Nanobody replacements against a Latescibacteria metallo-beta-lactamase domain-containing protein

Target sequence: MKHMWQQLADGLFMMQDSCLVYALRGPSGTVIVNAGTGEAAEGLEEVADGEVTVLLTHHFRDHSDGALRLAARGALIIAPYWDQEYFLDPEQHFRERQIWNSYDNRWDRFSPVRAIPVDEWAMDYESRQIAGLTWTVVPTPGVTNGACSYVVDHGGRRLAFVGEVICGHGRTGRLAPLQYNYNDLQGA

Starting nanobody, numbered sequentially like the target: QVQLVESGGGLVQAGGSLRLSCAASGFTSRVNFTRWYRQAPGKEREWVAAIYNPYGDTYYADSVKGRFTISRDNAKNTVYLQMNSLKPEDTAVYYCNVQEYFLYEPSEDYWGQGTQVTVSA

A model of the two together, with the target as the first chain:
């Protein structure tokens, strides 16, 4: 039997999709960080309690496309304010960029092809209650200009969800320490 | 004012069919989702199906896949739920939920009053 979610800590789960997707159970609901292709929707009841909120770190399709499947089930979608144009009207960007994309960075690999139904926009340095936990938005531009990270205190630890970090070339070796940062700022 | 009117519920024998309608009016902005939920007595409300209005994509709970079809008639501003091969466990009050999208503000969810579906053995 194949298990979709891997438990990383009490109430904290991860699955591999087109990106890493995280689930964090809080006192009054569940937060999903990023959406991949939306496979999280198939096993949601295994990890989710109460209302489901999806936090997107940036607009790239391999992180955001699955938000539609989750939103169709009633999940609330929160995305970075400074990436909003790519979520709201991706067809315009798709058409405008198709001729100008380089051969290895085609728009169809990165930007959404369909508008993502974002319910609320995450503003830089904002704090809010989600699932009974206090979340803080930290701007982390790099992958996109509007990219952000989500920081939360849970279980006596401060967790940061930074999404994908693109560091020039061989920073993937340093991403192994950054993957600890995805789940625990102290583990960097 | 936003108005949602569900209709088409009733009593039907197992194996039968019903078509629910959700007629919607009064929106000032774009509709993103129209969804169907249901609630059986003593149970939590559960999601059944959704249509994403900008593109027409449809989504279904595993318990209804292959039996239920959600569709939209744009000319009538009405969303339908065609329910075939009905089972006693489909007995519930069915609710229409519509999500209205607003630029720069949170989306708004609207709920109908519900329509009863009863499936006898």
């Amino acid at each position: 039997m194949k298990h979709m979610w891997q438990q990383l800590a009490d109430g904290l789960f991860m699955m591999q999709d087109s990106c890493l997707v995280y689930a964090l159970r809080g006192p009054s609901g569940t937060v999903i960080v990023n959406a991949g292709t939306g496979e999280a929707a198939e096993g949601l009841e295994e990890v989710a309690d109460g209302e489901v909120t999806v936090l997107l770190t940036h607009h790239f399709r391999d992180h955001s496309d699955g938000a539609l499947r989750l939103a169709a089930r009633g999940a609330l979608i929160i995305a970075p304010y400074w990436d909003q144009e790519y979520f709201l009207d991706p067809e315009q960007h798709f058409r405008e960029r198709q001729i100008w994309n380089s051969y290895d960075n085609r728009w169809d690999r990165f930007s959404p092809v369909r508008a993502i139904p974002v319910d609320e926009w995450a503003m830089d340095y904002e704090s809010r209650q989600i699932a009974g936990l206090t979340w803080t938005v930290v701007p982390t531009p790099g992958v996109t200009n509007g990219a952000c990270s989500y920081v939360v205190d849970h279980g006596g630890r401060r967790l940061a969800f930074v999404g994908e970090v693109i560091c020039g070339h061989g920073r993937t070796g340093r991403l192994a320490p950054l993957q600890y940062n995805y789940n625990d700022l102290q583990g960097a | 004012q936003v108005q949602l009117v569900e209709s088409g519920g009733g009593l039907v024998q197992a194996g039968g069919s019903l078509r629910l309608s959700c007629a919607a009016s009064g929106f000032t902005s774009r509709v993103n989702f129209t969804r169907w939920y249901r609630q059986a007595p003593g149970k939590e409300r559960e999601w059944v199906a959704a249509i994403y209005n900008p593109y027409g994509d449809t989504y279904y709970a595993d318990s209804v896949k292959g039996r239920f079809t959600i569709s939209r008639d744009n000319a009538k501003n009405t969303v339908y739920l065609q329910m075939n091969s009905l089972k006693p466990e489909d007995t519930a009050v069915y609710y229409c939920n519509v999500q209205e999208y607003f630029l720069y503000e949170p989306s708004e969810d609207y709920w109908g009053q519900g329509t009863q579906v009863t499936v006898s053995a």

Every structure and every verdict on binding here comes from computation, not measurement.

1. Is the D57H, Y104F mutant predicted to be the better binder? No, it is predicted far worse, and the parent stays. In the parent, CDR2 residue D57 forms a salt bridge with target R114, while Y104 in CDR3 only grazes target Q84. The mutant cannot be placed reliably. Losing the charge pair is a plausible cause, since histidine is mostly neutral, but neither replacement is tested alone.

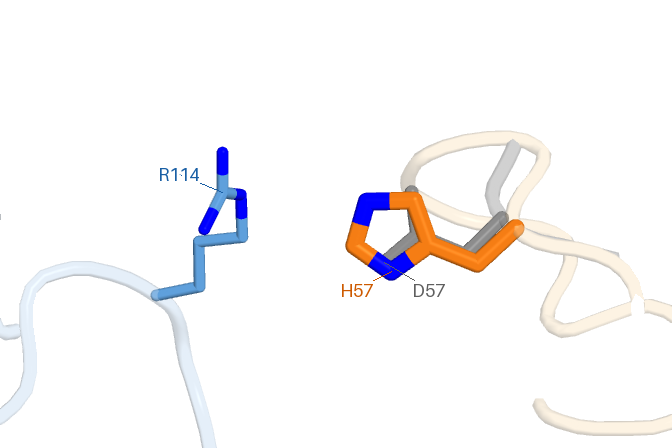
D57H beside target R114, with the old side chain gray, the new one orange and target residues blue. In every panel, a dashed line is a polar contact in that particular model; the text goes by what most predictions agree on, which may be fewer bonds.

2. Is V31L, F102H, P106R predicted to be beneficial, detrimental or neutral? Beneficial, and it becomes the parent. In CDR3, P106 only brushes target D119 and E120, whereas the longer R106 rests against target L76 and E120. Binder positions 31 and 102 make no lasting contact before or after, though binder N32 now meets target P117. Arginine seems suited to this acidic stretch, but the gain belongs to the three replacements together.

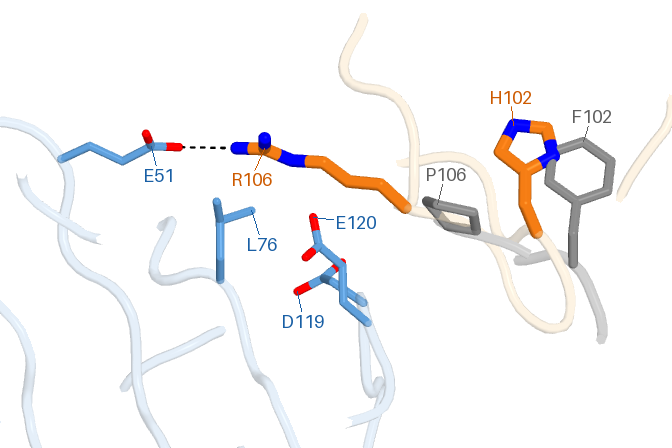
P106R and F102H, with target E51, L76, D119 and E120.

3. Does F33I, R35Y, P54Y leave predicted binding intact? No, it impairs it severely. In the parent's CDR1, F33 covers target L68, A71, A72 and P117, and R35 hydrogen-bonds to the backbone of target A71 and A72. P54 in CDR2 has no stable partner. The mutant yields no trustworthy complex, perhaps because two neighboring anchors change at once.

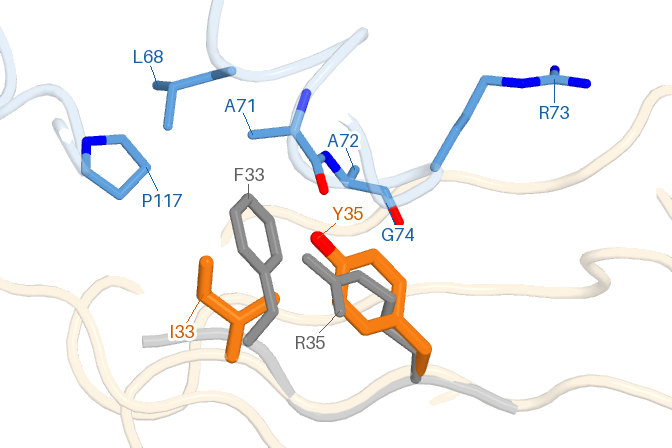
F33I and R35Y, with the mutant overlaid on the parent's pose near target L68, A71, A72 and P117.

4. Where does Y55D, Q99K, E105R fall in the prediction: stronger binder, weaker binder or no change? No real change, so the parent stays. In CDR2, D55 trades tyrosine's contacts with target R114 and A115 for a salt bridge to R114. In CDR3, K99 turns a hydrogen bond with target D119 into a salt bridge, while R105 loses glutamate's faint touch on that residue. The new charge pairs may be offset by the contacts given up.

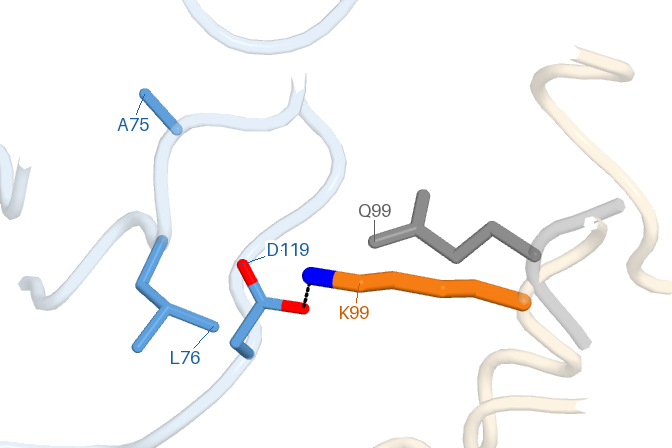
Q99K, with target A75, L76 and D119.

5. Does Y52P, R106K, S107W make this a better binder in the model? No, a much worse one, with no dependable placement. The parent's Y52, in CDR2, lies against target L68 and P117 and hydrogen-bonds to the A115 backbone. Binder R106 contacts target L76 and E120, and binder S107 hydrogen-bonds to target D119. Proline lacks tyrosine's reach and hydroxyl, and tryptophan is far bulkier than serine, so several causes are possible.

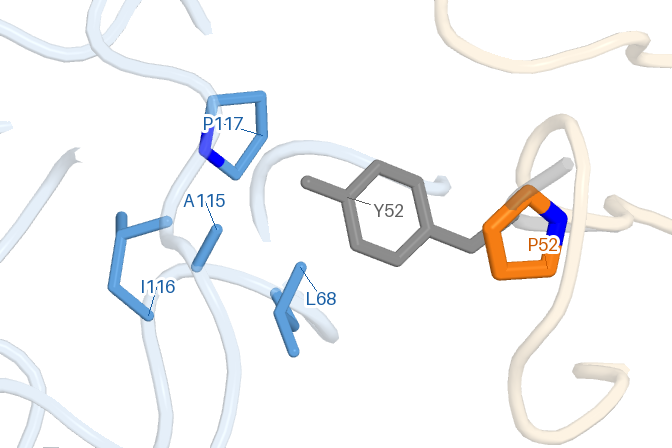
Y52P, with the mutant overlaid on the parent's pose beside target L68, A115, I116 and P117.

6. Is the Y55W, Y101F, Y104N mutant predicted to bind better? No, it is predicted comparable and is not kept. Binder W55 still lies against target R114 and A115, but both it and binder Y52 lack the parent's hydrogen bonds to the A115 backbone. In CDR3, two glancing contacts firm up: F101 settles against target L88, and N104 hydrogen-bonds to target Q84. Gains and losses appear to cancel.

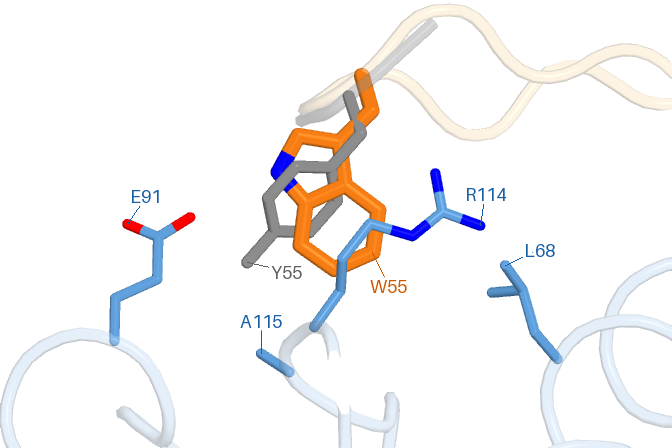
Y55W, with target L68, E91, R114 and A115.

7. Which predicted label fits F33Y, Y101V, R106K: beneficial, detrimental or neutral? Detrimental. Binder Y33 keeps phenylalanine's contacts with target A71, A72 and P117, but meets L68 through a backbone hydrogen bond instead of packing. Binder V101 loses tyrosine's light touch on target L88, and K106 reaches target E120 but no longer L76. Reduced nonpolar contact may explain the decline, although new contacts appear elsewhere.

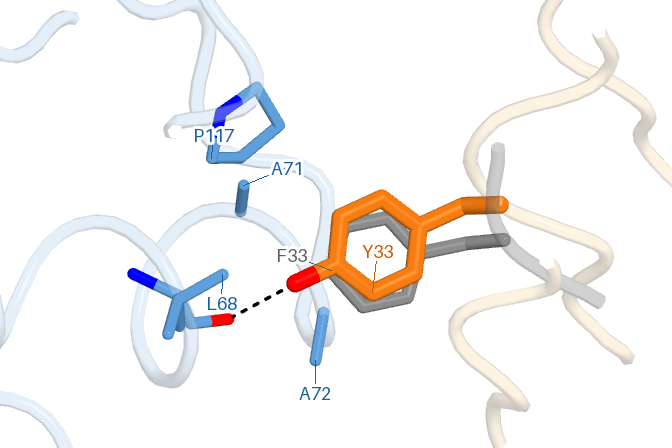
F33Y, with target L68, A71, A72 and P117.

8. Does modelled binding survive F33Y, Y52L, R106K? No, it is greatly impaired. Of the four target residues under binder F33, Y33 retains only P117. Binder L52 keeps target L68 but loses P117 and the A115 backbone bond, and K106 leaves target L76 and E120 to skim D119. This mutant differs from the previous one only at binder positions 52 and 101, suggesting that leucine is a poor substitute for Y52.

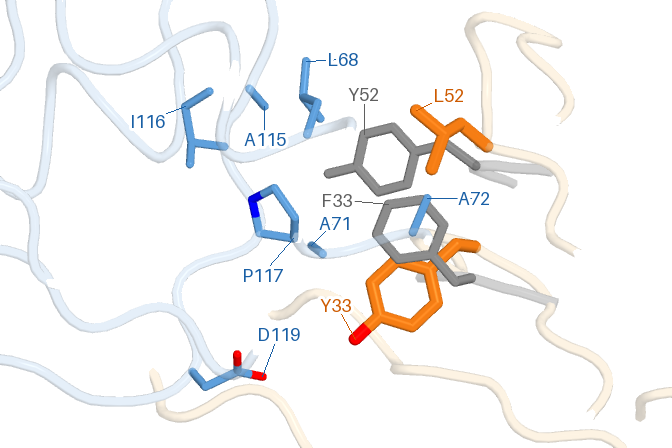
F33Y and Y52L, with target residues including L68, A71, A72, A115 and P117.

9. Is R35Y, P54Y expected to give a stronger binder, a weaker binder or no change? A far weaker binder. Binder Y35 keeps arginine's hydrogen bond to the target A71 backbone, loses the one to A72, and leans on A72 and G74. Binder Y54, like the proline, finds no steady partner. These modest shifts do not account for so large a drop, though the pair also removes a positive charge.

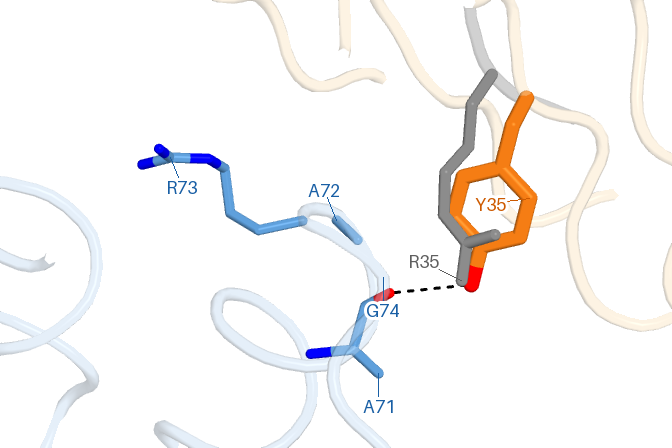
R35Y, with target A71, A72, R73 and G74.

10. Does Y52W, Y59F, Y101E improve predicted binding? No, it is about the same, and the parent stays. Binder W52 holds target L68 and P117 without tyrosine's backbone bond to A115. In CDR2, F59 keeps target R69 and A72 and adds L68, while binder E101 loses a marginal contact with target L88. Aromatic rings at 52 and 59 seem to matter more than their hydroxyls.

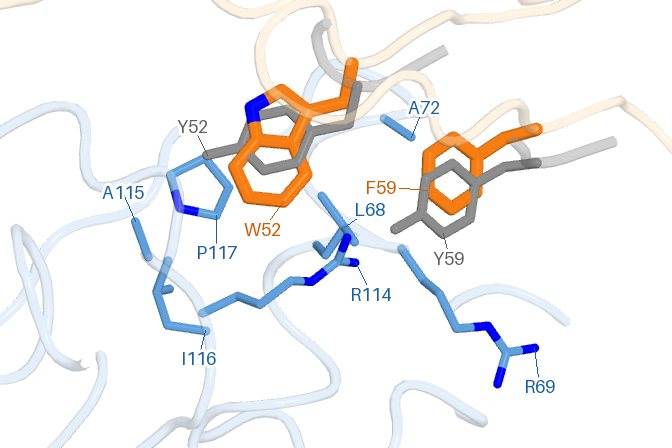
Y52W and Y59F, with target residues including L68, R69, A72, A115 and P117.

11. Is the F33I, P54Y mutant the better binder by prediction? No, it is worse. Binder I33 touches only target P117, giving up L68, A71 and A72, and position 54 still has no regular contact. Binder Y52 moves its hydrogen bond from the target's A115 backbone to that of L68. A smaller, branched side chain probably cannot span this patch as phenylalanine does.

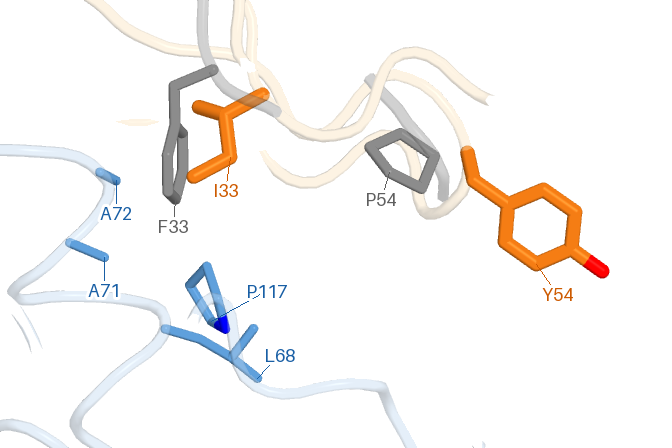
F33I and P54Y, with target L68, A71, A72 and P117.

12. Is the computed effect of F33D, R106P beneficial, detrimental or neutral? Strongly detrimental, with no credible bound arrangement. Aspartate puts a charge where binder F33 covers nonpolar target L68, A71, A72 and P117, and proline removes the arginine that reaches target L76 and E120. The starting design also has P106 and does form an interface, so D33 is the likelier cause.

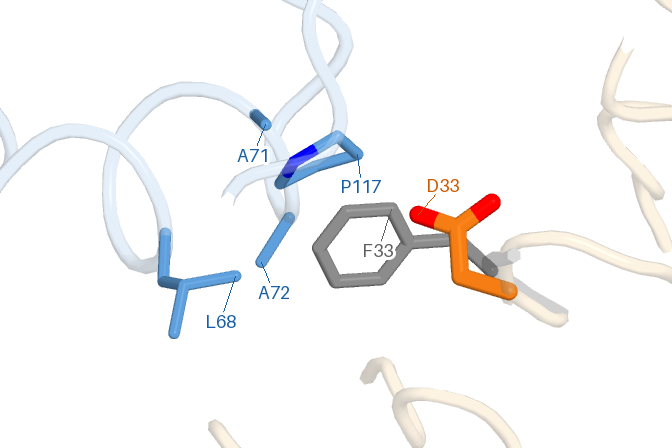
F33D, with the mutant overlaid on the parent's pose among target L68, A71, A72 and P117.

13. Does R35Y, P54Y, Q99K leave binding intact in the prediction? Yes, and it improves it, giving a new parent. Binder Y35 exchanges arginine's two backbone bonds for one to target A71 plus packing against A72. Previously unengaged, binder position 54 hydrogen-bonds to target E91, and K99 converts glutamine's hydrogen bond with target D119 into a salt bridge. Binder L31 and Y101 also gain nonpolar contacts. Only Q99K separates this from mutant 9, so lysine makes the difference in this setting. It may restore positive charge lost with R35, which would fit the lack of gain in mutant 4, where R35 remains.

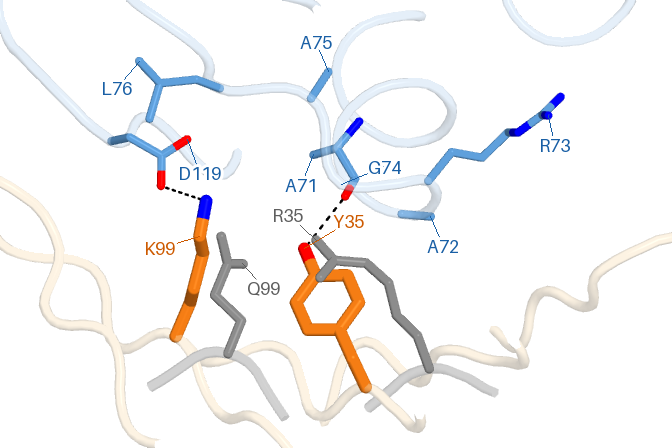
R35Y and Q99K, with target residues including A71, A72 and D119.

14. Which predicted bin takes T34E, Y55D: stronger binder, weaker binder or no change? Stronger binder, and both replacements carry forward. Position 34, in CDR1, has no consistent target contact either way. Binder D55 gives up tyrosine's packing and its backbone bond to target A115 for a salt bridge with R114. Binder Y52 and Y54 now both rest against target A115, and Y54 against R114 too. These neighbors may cover for the missing ring, as they do not in mutant 4, but a contribution from E34 cannot be excluded.

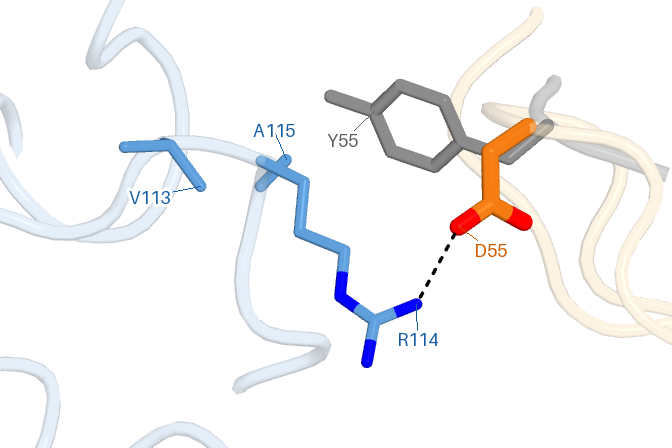
Y55D, with target V113, R114 and A115.

15. Does D55N, Y104D make a better predicted binder? No, a worse one. Binder N55 resembles aspartate in shape but lacks its charge, and the salt bridge to target R114 disappears. In this parent, binder Y104 lies against target Y81 and Q84 and hydrogen-bonds to Q84 and E85. D104 keeps none of this, perhaps being too short and repelled by E85. Either loss could contribute.

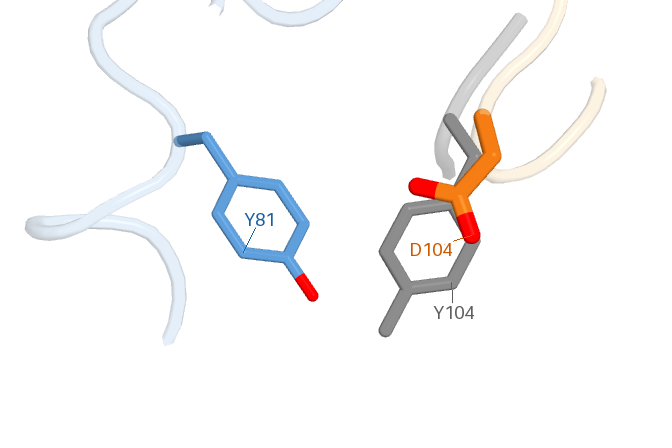
Y104D near target Y81, with the parent overlaid on the mutant's pose.

16. Is the Y52I, Y59L, K99R mutant predicted to outdo its parent? No, it is predicted far worse. Binder R99 preserves the salt bridge to target D119, but I52 retains only target P117, losing L68 and A115, and L59 leaves target R69 and A72 for L68. The nanobody shifts, and its F33 loses target A71 and A72. Against the tolerated aromatic replacements of mutant 10, this suggests that flat rings help seat CDR2.

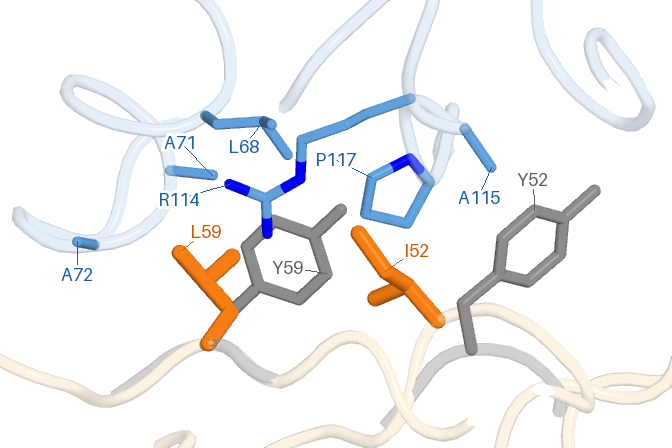
Y52I and Y59L, with the parent overlaid on the mutant's pose near target L68, A72, A115 and P117.

17. Is Y101E, H102I, E105I modelled as beneficial, detrimental or neutral? Severely detrimental, so the parent stays. Binder Y101 spans target L88, P117, V118 and D119, and E101 loses them all. The backbones of binder H102 and E105 hydrogen-bond to target W121, and neither bond survives with isoleucine. Y101E is tolerated in mutant 10, where the tyrosine has little contact to lose, so its cost may depend on how closely CDR3 sits against the target.

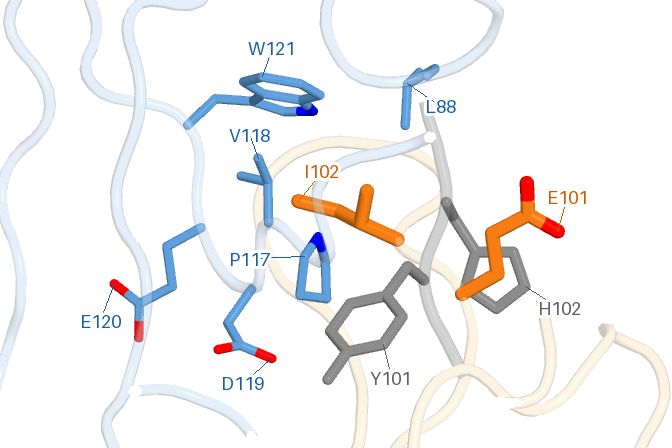
Y101E and H102I, with target residues including L88, P117, V118, D119 and W121.

The best design overall is mutant 14, which carries V31L, T34E, R35Y, P54Y, Y55D, Q99K, F102H and P106R. It has a confidently modelled interface and is predicted to bind far better than the starting nanobody.

Its sequence: QVQLVESGGGLVQAGGSLRLSCAASGFTSRLNFEYWYRQAPGKEREWVAAIYNYDGDTYYADSVKGRFTISRDNAKNTVYLQMNSLKPEDTAVYYCNVKEYHLYERSEDYWGQGTQVTVSA

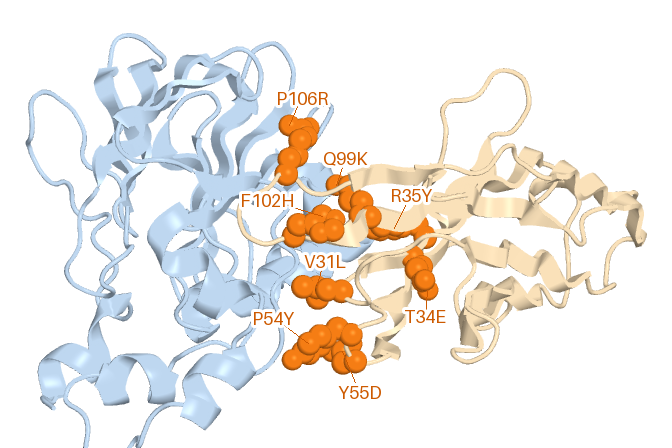
The final complex, with the target pale blue, the binder pale orange and side chains that differ from the start as orange spheres.

The predictions favor aromatic cover for the target's nonpolar patch of L68, A71, A72, A115 and P117. That means phenylalanine at binder position 33 and aromatic rings at 52 and 59, with framework W47 beside target A72 and R73. Around that patch, they favor complementary charges: binder D55 and D57 facing target R114, K99 facing D119, and R106 facing E120. The binder tyrosines at 35 and 54 are favored only together with K99.

In the final model, CDR3 extends the interface through Y101, L103 and Y104 on the target surface around Y81, Q84, E85 and L88, a small polar S107 at target D119, and backbone bonds to target W121. Judging mostly from combined replacements, the predictions disfavor aliphatic or polar substitutes for F33, nonaromatic residues at binder 52 and 59, removing an acid that pairs with target R114, and acids at binder 101 or 104 once those tyrosines are engaged.